The target is a bacterial nitrogen regulatory protein of the P-II family. Its site combines an exposed β-strand edge, a helix running alongside, and a hydrophobic patch on the face of the sheet.

Target sequence: MKRKLLTVITEQALERQLVQCIKAAGAHGYTITEARGEGQRGVRNADFDQGANIRVEVVCEANVAQQISEELHRRYFRDFAMVLYLSDVEVLRPEKF

The starting design is a 67-residue minibinder: MIREFKIDDEVKVEVDADTLEITVYLNGKIVIQANFKGGTRNGRIFMRIFLDIFRRFLRERRRRRRR

Here is the predicted structure of the unmutated complex.
Amino acid sequence: MKRKLLTVITEQALERQLVQCIKAAGAHGYTITEARGEGQRGVRNADFDQGANIRVEVVCEANVAQQISEELHRRYFRDFAMVLYLSDVEVLRPEKF
Amino acid sequence: MIREFKIDDEVKVEVDADTLEITVYLNGKIVIQANFKGGTRNGRIFMRIFLDIFRRFLRERRRRRRR
Repeated sequence: MKRKLLTVITEQALERQLVQCIKAAGAHGYTITEARGEGQRGVRNADFDQGANIRVEVVCEANVAQQISEELHRRYFRDFAMVLYLSDVEVLRPEKF
Repeated sequence: MIREFKIDDEVKVEVDADTLEITVYLNGKIVIQANFKGGTRNGRIFMRIFLDIFRRFLRERRRRRRR
């Protein structure tokens, strides 16, 4: 079963608003991890950079991914650093997504 | 002001120099959007993130288009 993976990398300060948009669009779930943009990978402390960024991943149907992407672009893209991108994924249990 | 760059017959990149935004289209559909606001440090971090994503995107497309 094919779905979309929407990945958002943005400032940690936007986390709550991202979750609200994801839920409002009808997504069934999401994953949040901390993301770093350092040039070296010798440091393994996920919280080292206090201006930390987050990566939010949502597996959902294409129309839901589009709705989230458009809302995030409309509301937050001008004021927050953000990268949004879509990937095609196959899910083993599509009823959960 | 928006500037457009066609990479090939399927991929177009739009750059808005006023808002510091980049949009990548595949066959008319948006597949990557990025901006580089948030100060000097975040701008460099997010540019690197975008470039890594875009390079992987192009690499994956080359693999799929090859015979």

At the outset, the binder's fourth strand pairs with the backbone of target Met82, Leu84 and Leu86, while the binder's helix covers target Ile9, Val83 and Tyr85. Every structure and effect described here is computed, not measured. Mutations are always in the binder, and each variant is compared with the reference, the best design so far.

## Variant 1

Is p.Arg41Gln + p.Phe46Gln + p.Arg48Ile predicted to bind the target worse?

Result: Yes, worse, and no reliable pose emerges. Neither helix arginine has a steady target contact in the reference, but binder Phe46 nestles among target Ile9, Thr10, Asn53, Ala81, Met82 and Val83. Trading that ring for a polar amide is the likeliest cause, though the mutations are not tested separately.

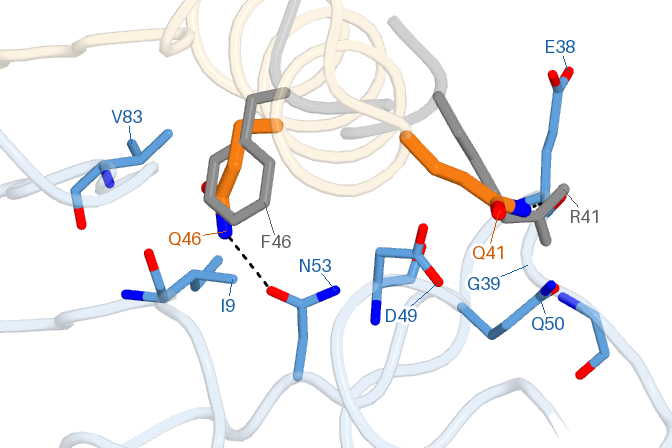
p.Phe46Gln and p.Arg41Gln near target Ile9, Asn53 and Val83, with old side chains gray, new ones orange and target residues blue. Dashes in these pictures mark polar contacts in a single prediction; the text follows the consensus of the predictions, so the two can differ.

## Variant 2

Does p.Ala34Gly improve on the reference in predicted binding?

Result: No, it's on par, and the reference stays. In the pairing strand, binder Ala34 rests on target Val83, whereas glycine only grazes Phe77, Met82 and Val83. The methyl group appears dispensable.

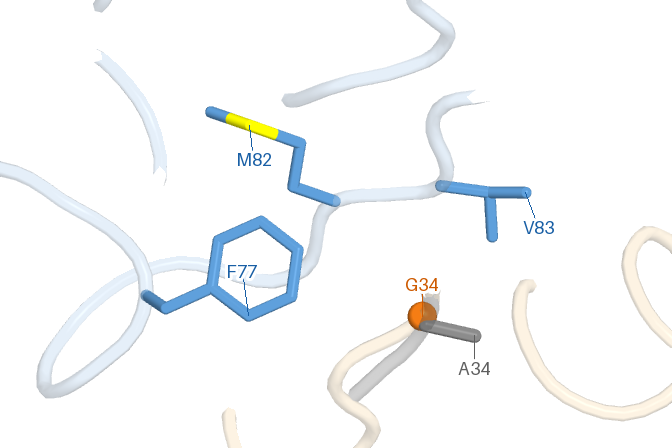
p.Ala34Gly beside target Phe77, Met82 and Val83.

## Variant 3

What happens to predicted affinity with p.Phe46Tyr?

Result: It holds steady, so the mutation is not kept. Tyrosine retains most of the ring's contacts and adds hydrogen bonds to target Asn53 and the backbone of Thr10 and Glu11, but loses Val83. The new bonds may merely repay the cost of burying a hydroxyl.

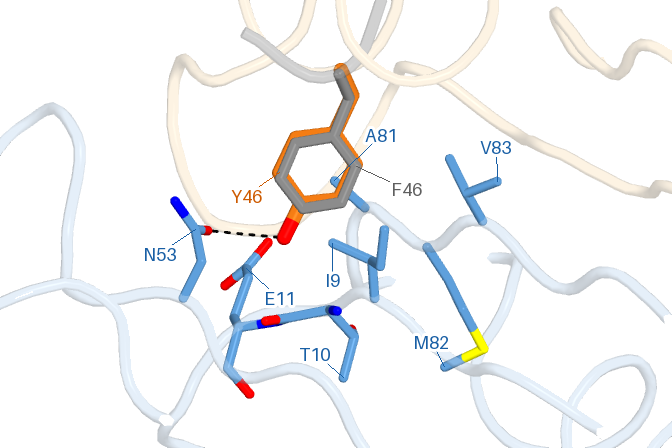
p.Phe46Tyr among target Ile9, Thr10, Glu11, Asn53 and Val83.

## Variant 4

Is p.Asn35Gly expected to weaken binding?

Result: No, it is predicted to bind better and becomes the reference. Binder Asn35 touches target Phe77 and Ala81 and hydrogen-bonds to the backbone of Phe77 and Phe80. Glycine keeps only the strand pairing with target Met82, while binder Lys37 gains contact with target Asp79. Perhaps removing the side chain lets the end of the strand settle more comfortably.

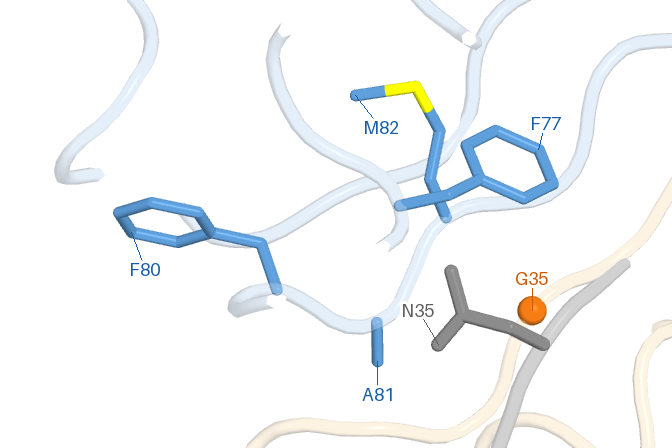
p.Asn35Gly beside target Phe77, Phe80, Ala81 and Met82.

## Variant 5

Is p.Gln33Met + p.Ala34Gly + p.Ile53Val a predicted improvement?

Result: Yes, and all three are carried forward. Binder Met33 keeps glutamine's contacts with target His73 and Phe77 and adds side-chain contact with Leu84, plausibly because a flexible, nonpolar chain suits this groove between helix and strand. Binder Gly34 lightens the contact with target Val83, and Val53 still meets target Tyr85. Binder Lys29 and Ile30 also reach target Gln66. No single mutation can claim the gain.

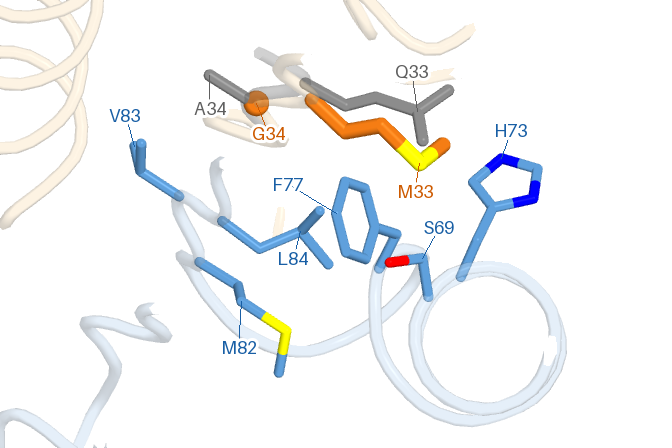
p.Gln33Met and p.Ala34Gly near target His73, Phe77, Val83 and Leu84.

## Variant 6

How does modelled affinity respond to p.Glu21Pro + p.Met33Leu + p.Phe50Gln?

Result: It falls sharply. Binder Leu33 keeps methionine's partners, and position 50 still only brushes target Val83, but Pro21 loses glutamate's hydrogen bond to target His73. That seems little for so large a drop. Proline in the third strand and a polar replacement for helix residue Phe50 may unsettle the binder's own fold.

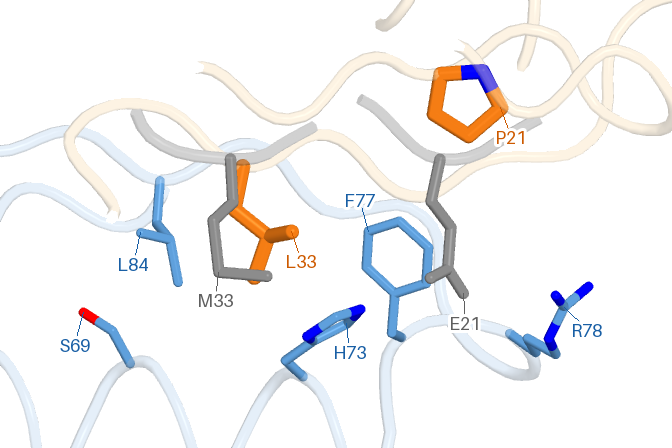
p.Met33Leu and p.Glu21Pro near target His73, Phe77 and Leu84.

## Variant 7

Does p.Val31Gly + p.Gly35Asp + p.Phe36Tyr bind worse in the prediction?

Result: Yes, far worse, with no dependable placement of the binder. In the reference, binder positions 31 and 35 pair with target Leu86 and Met82, and Phe36 skims target Val83. Glycine could loosen one end of the pairing while aspartate crowds the other with charge.

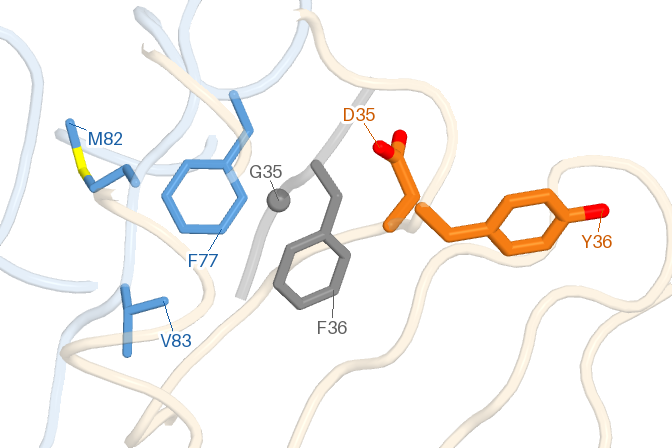
p.Gly35Asp and p.Phe36Tyr, laid onto the reference pose, near target Phe77, Met82 and Val83.

## Variant 8

Does p.Phe36Arg + p.Thr40Val + p.Val53Ala come out ahead in computed binding?

Result: No, it's a step backward. Binder Arg36 loses the faint contact with target Val83, loop position 40 stays clear of the target, and Ala53 still touches target Tyr85. Binder Glu21 gives up its hydrogen bond to target His73, but binder Thr23 forms one. These contacts leave the decline unexplained.

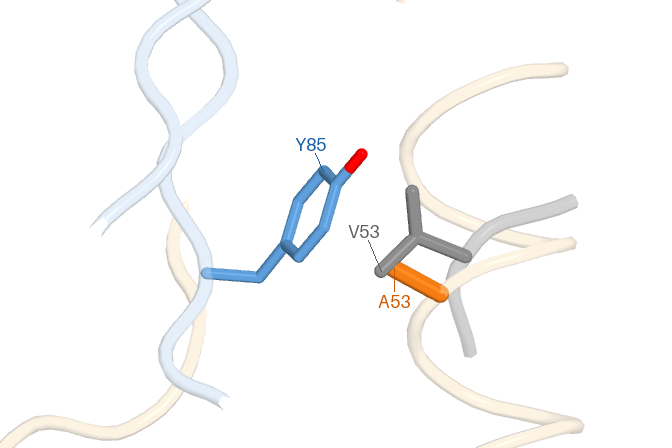
p.Val53Ala beside target Tyr85.

## Variant 9

What does p.Ile32Phe do to predicted affinity?

Result: Affinity falls steeply, and the pose becomes uncertain. Binder Ile32 lies against target Tyr85 from the pairing strand. Both side chains are hydrophobic, so shape probably matters: β-branched isoleucine favors a strand, and a bulkier ring may not fit.

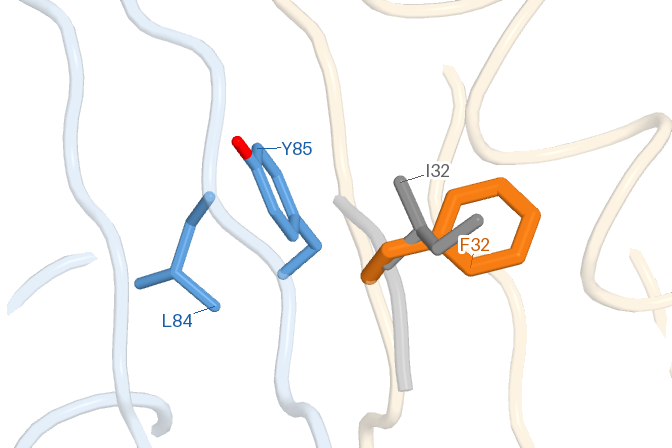
p.Ile32Phe beside target Leu84 and Tyr85.

## Variant 10

Should we expect weaker binding from p.Val31Phe + p.Gly35Gln + p.Val53Asn?

Result: Yes, the prediction is worse. Backbone pairing survives, and binder Asn53 still meets target Tyr85. Binder Phe31 adds side-chain contact with target Leu86, while Gln35 touches target Phe77 and hydrogen-bonds to the backbone of Arg78. Added contacts evidently need not help. The decline fits a preference for glycine at 35, though the other mutations could be responsible.

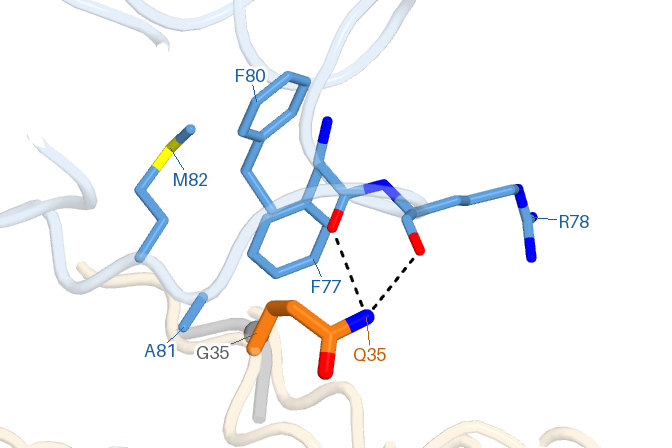
p.Gly35Gln near target Phe77, Arg78 and Met82.

## Variant 11

Is p.Lys29Asn + p.Phe36Tyr + p.Lys37Leu modelled as an improvement?

Result: No, it loses ground. Binder Asn29 lacks lysine's contact with target Gln66, and binder Ile30 loses its hydrogen bond there. The binder's loop shifts: Tyr36 moves from target Val83 onto Asp79, Phe80 and Ala81, and position 37 trades a glancing contact with Arg78 for others with Met82 and Val83. Releasing Gln66 may outweigh these gains.

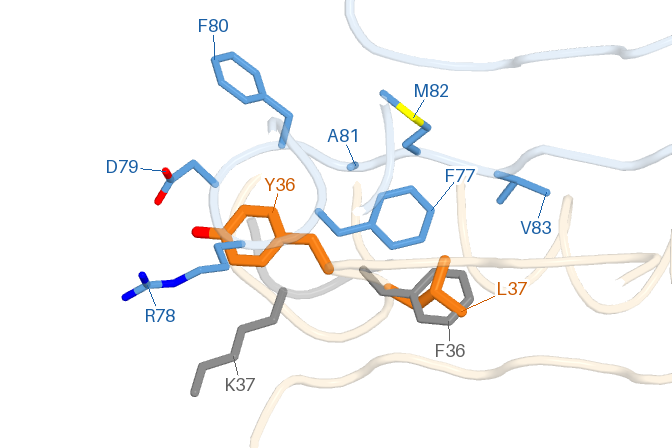
p.Lys37Leu and p.Phe36Tyr near target Arg78, Asp79, Phe80 and Val83, with the old binder laid onto the new pose.

## Variant 12

Where does computed affinity go with p.Glu21Val + p.Lys29Arg + p.Val53Ala?

Result: It stays about level, and the reference stands. Binder Val21 keeps contact with target Phe77 but cannot hydrogen-bond to His73, suggesting that this bond is optional. Binder Arg29, long like lysine, still reaches target Gln66, and Ala53 still meets target Tyr85.

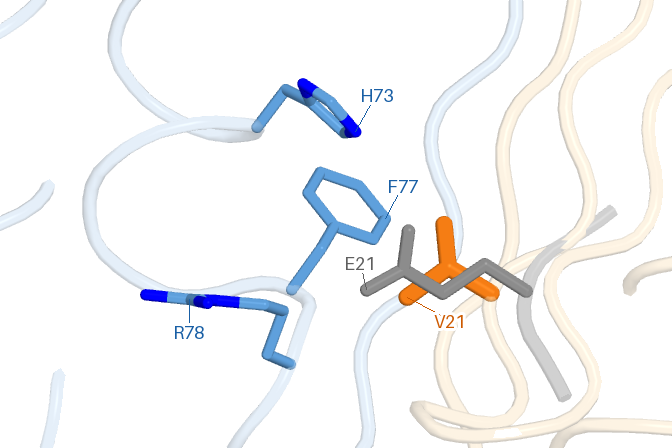
p.Glu21Val beside target His73, Phe77 and Arg78.

## Variant 13

Is p.Ile30Ala predicted to bind less well?

Result: Yes, less well. Binder Ala30 only grazes target Leu86, and the backbone hydrogen bond to target Gln66 disappears. Binder Lys29, Met33 and Phe46 lose contact with target Gln66, His73 and Val83, respectively. Since alanine offers the same backbone, isoleucine's bulk probably holds the strand in position.

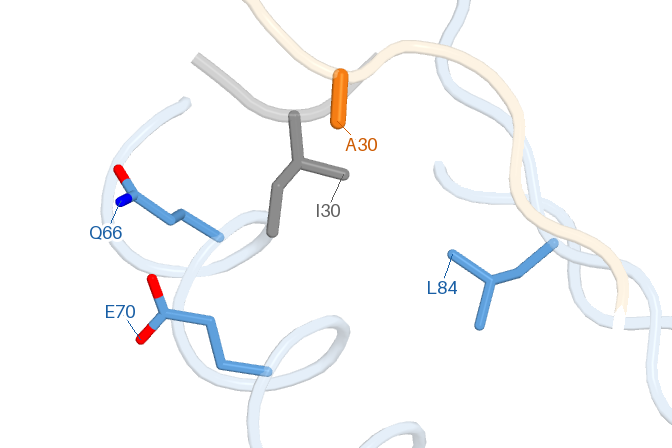
p.Ile30Ala near target Gln66, Glu70 and Leu84.

## Variant 14

Does p.Ile30Asn + p.Val31Phe + p.Thr40Glu improve predicted binding?

Result: No, it's a long step backward, without a trustworthy pose. In the reference, binder Ile30 and Val31 hydrogen-bond to target Gln66 and Leu86, while Thr40 has no steady partner. Phe31 allowed pairing in variant 10, so suspicion falls on losing Ile30 again, although the combination may matter.

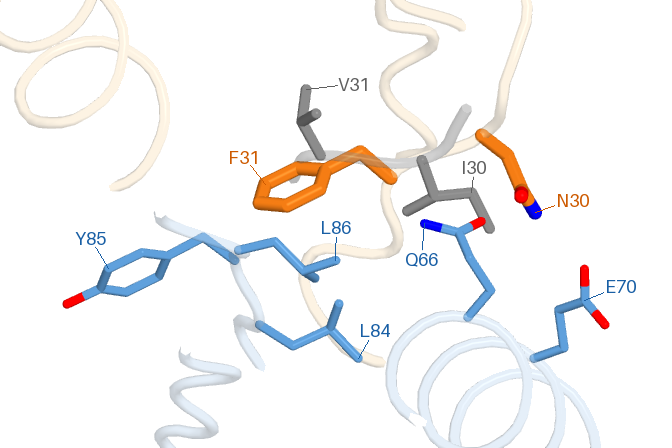
p.Ile30Asn and p.Val31Phe, laid onto the reference pose, near target Gln66, Tyr85 and Leu86.

## Variant 15

What happens to modelled affinity with p.Asn42Gln + p.Asp52Glu + p.Arg61His?

Result: It rises, and this becomes the reference. All three lie in the binder's helix. Position 42 shifts its light contacts from target Gly51 and Asn53 to Glu11, Asn53 and Ala81, while 52 and 61 have no steady partners before or after. Binder Lys37 gains a salt bridge with target Glu11 and contacts with Phe80 and Ala81. The benefit may be indirect, since glutamine and glutamate favor helices more than the residues they replace.

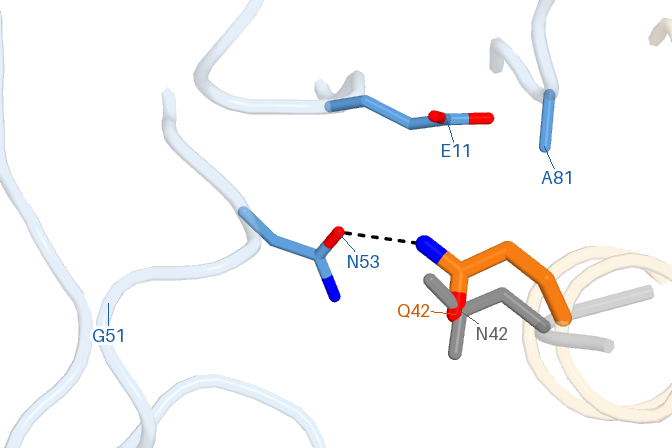
p.Asn42Gln near target Glu11, Gly51, Asn53 and Ala81.

## Variant 16

Is p.Val53Ile expected to bind worse?

Result: No, about equally, so valine stays. Either side chain lies against target Tyr85. This reversal suggests that valine contributed little in variant 5, pointing toward Met33 without isolating it.

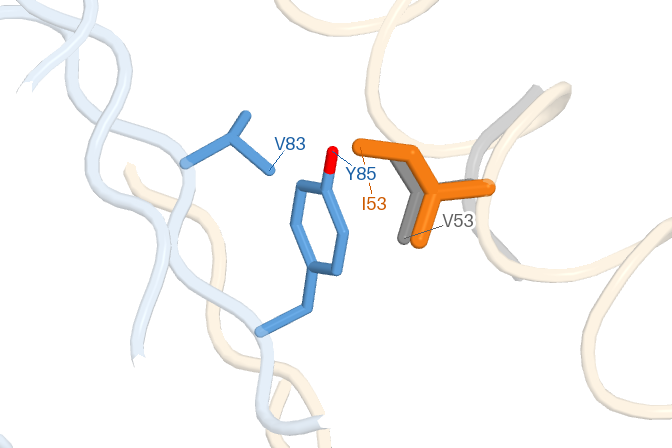
p.Val53Ile beside target Val83 and Tyr85.

## What the target wants

The best design is variant 15, with a confidently modelled interface and far better predicted binding than the start. It carries p.Gln33Met + p.Ala34Gly + p.Asn35Gly + p.Asn42Gln + p.Asp52Glu + p.Ile53Val + p.Arg61His.

Final sequence: MIREFKIDDEVKVEVDADTLEITVYLNGKIVIMGGFKGGTRQGRIFMRIFLEVFRRFLREHRRRRRR

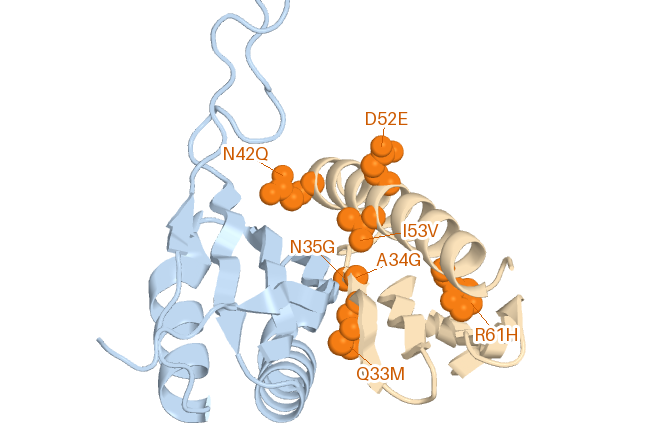
The final complex, with the target pale blue, the binder pale orange and side chains that differ from the start as orange spheres.

The predictions favor a binder strand paired with target Met82, Leu84 and Leu86 through positions 35, 33 and 31. Along it, they favor isoleucine at 30 near the target's helix, isoleucine at 32 against target Tyr85, and glycine at 35. Methionine at 33 fills the groove by target His73 and Phe77. Long basic side chains at 29 and 37 appear to suit the flanks, reaching target Gln66 and Glu11.

On the binder's helix, they favor phenylalanine or tyrosine at 46, with Ile49 sharing the patch around target Ile9 and Val83. Position 53 accepts valine or isoleucine.

The predictions argue against shrinking Ile30 or putting phenylalanine at 32. Less certainly, because these mutations come in groups, they discourage glutamine at 46, a polar side chain at 30 or 35, and changes that may disturb the binder's fold, such as proline in a strand.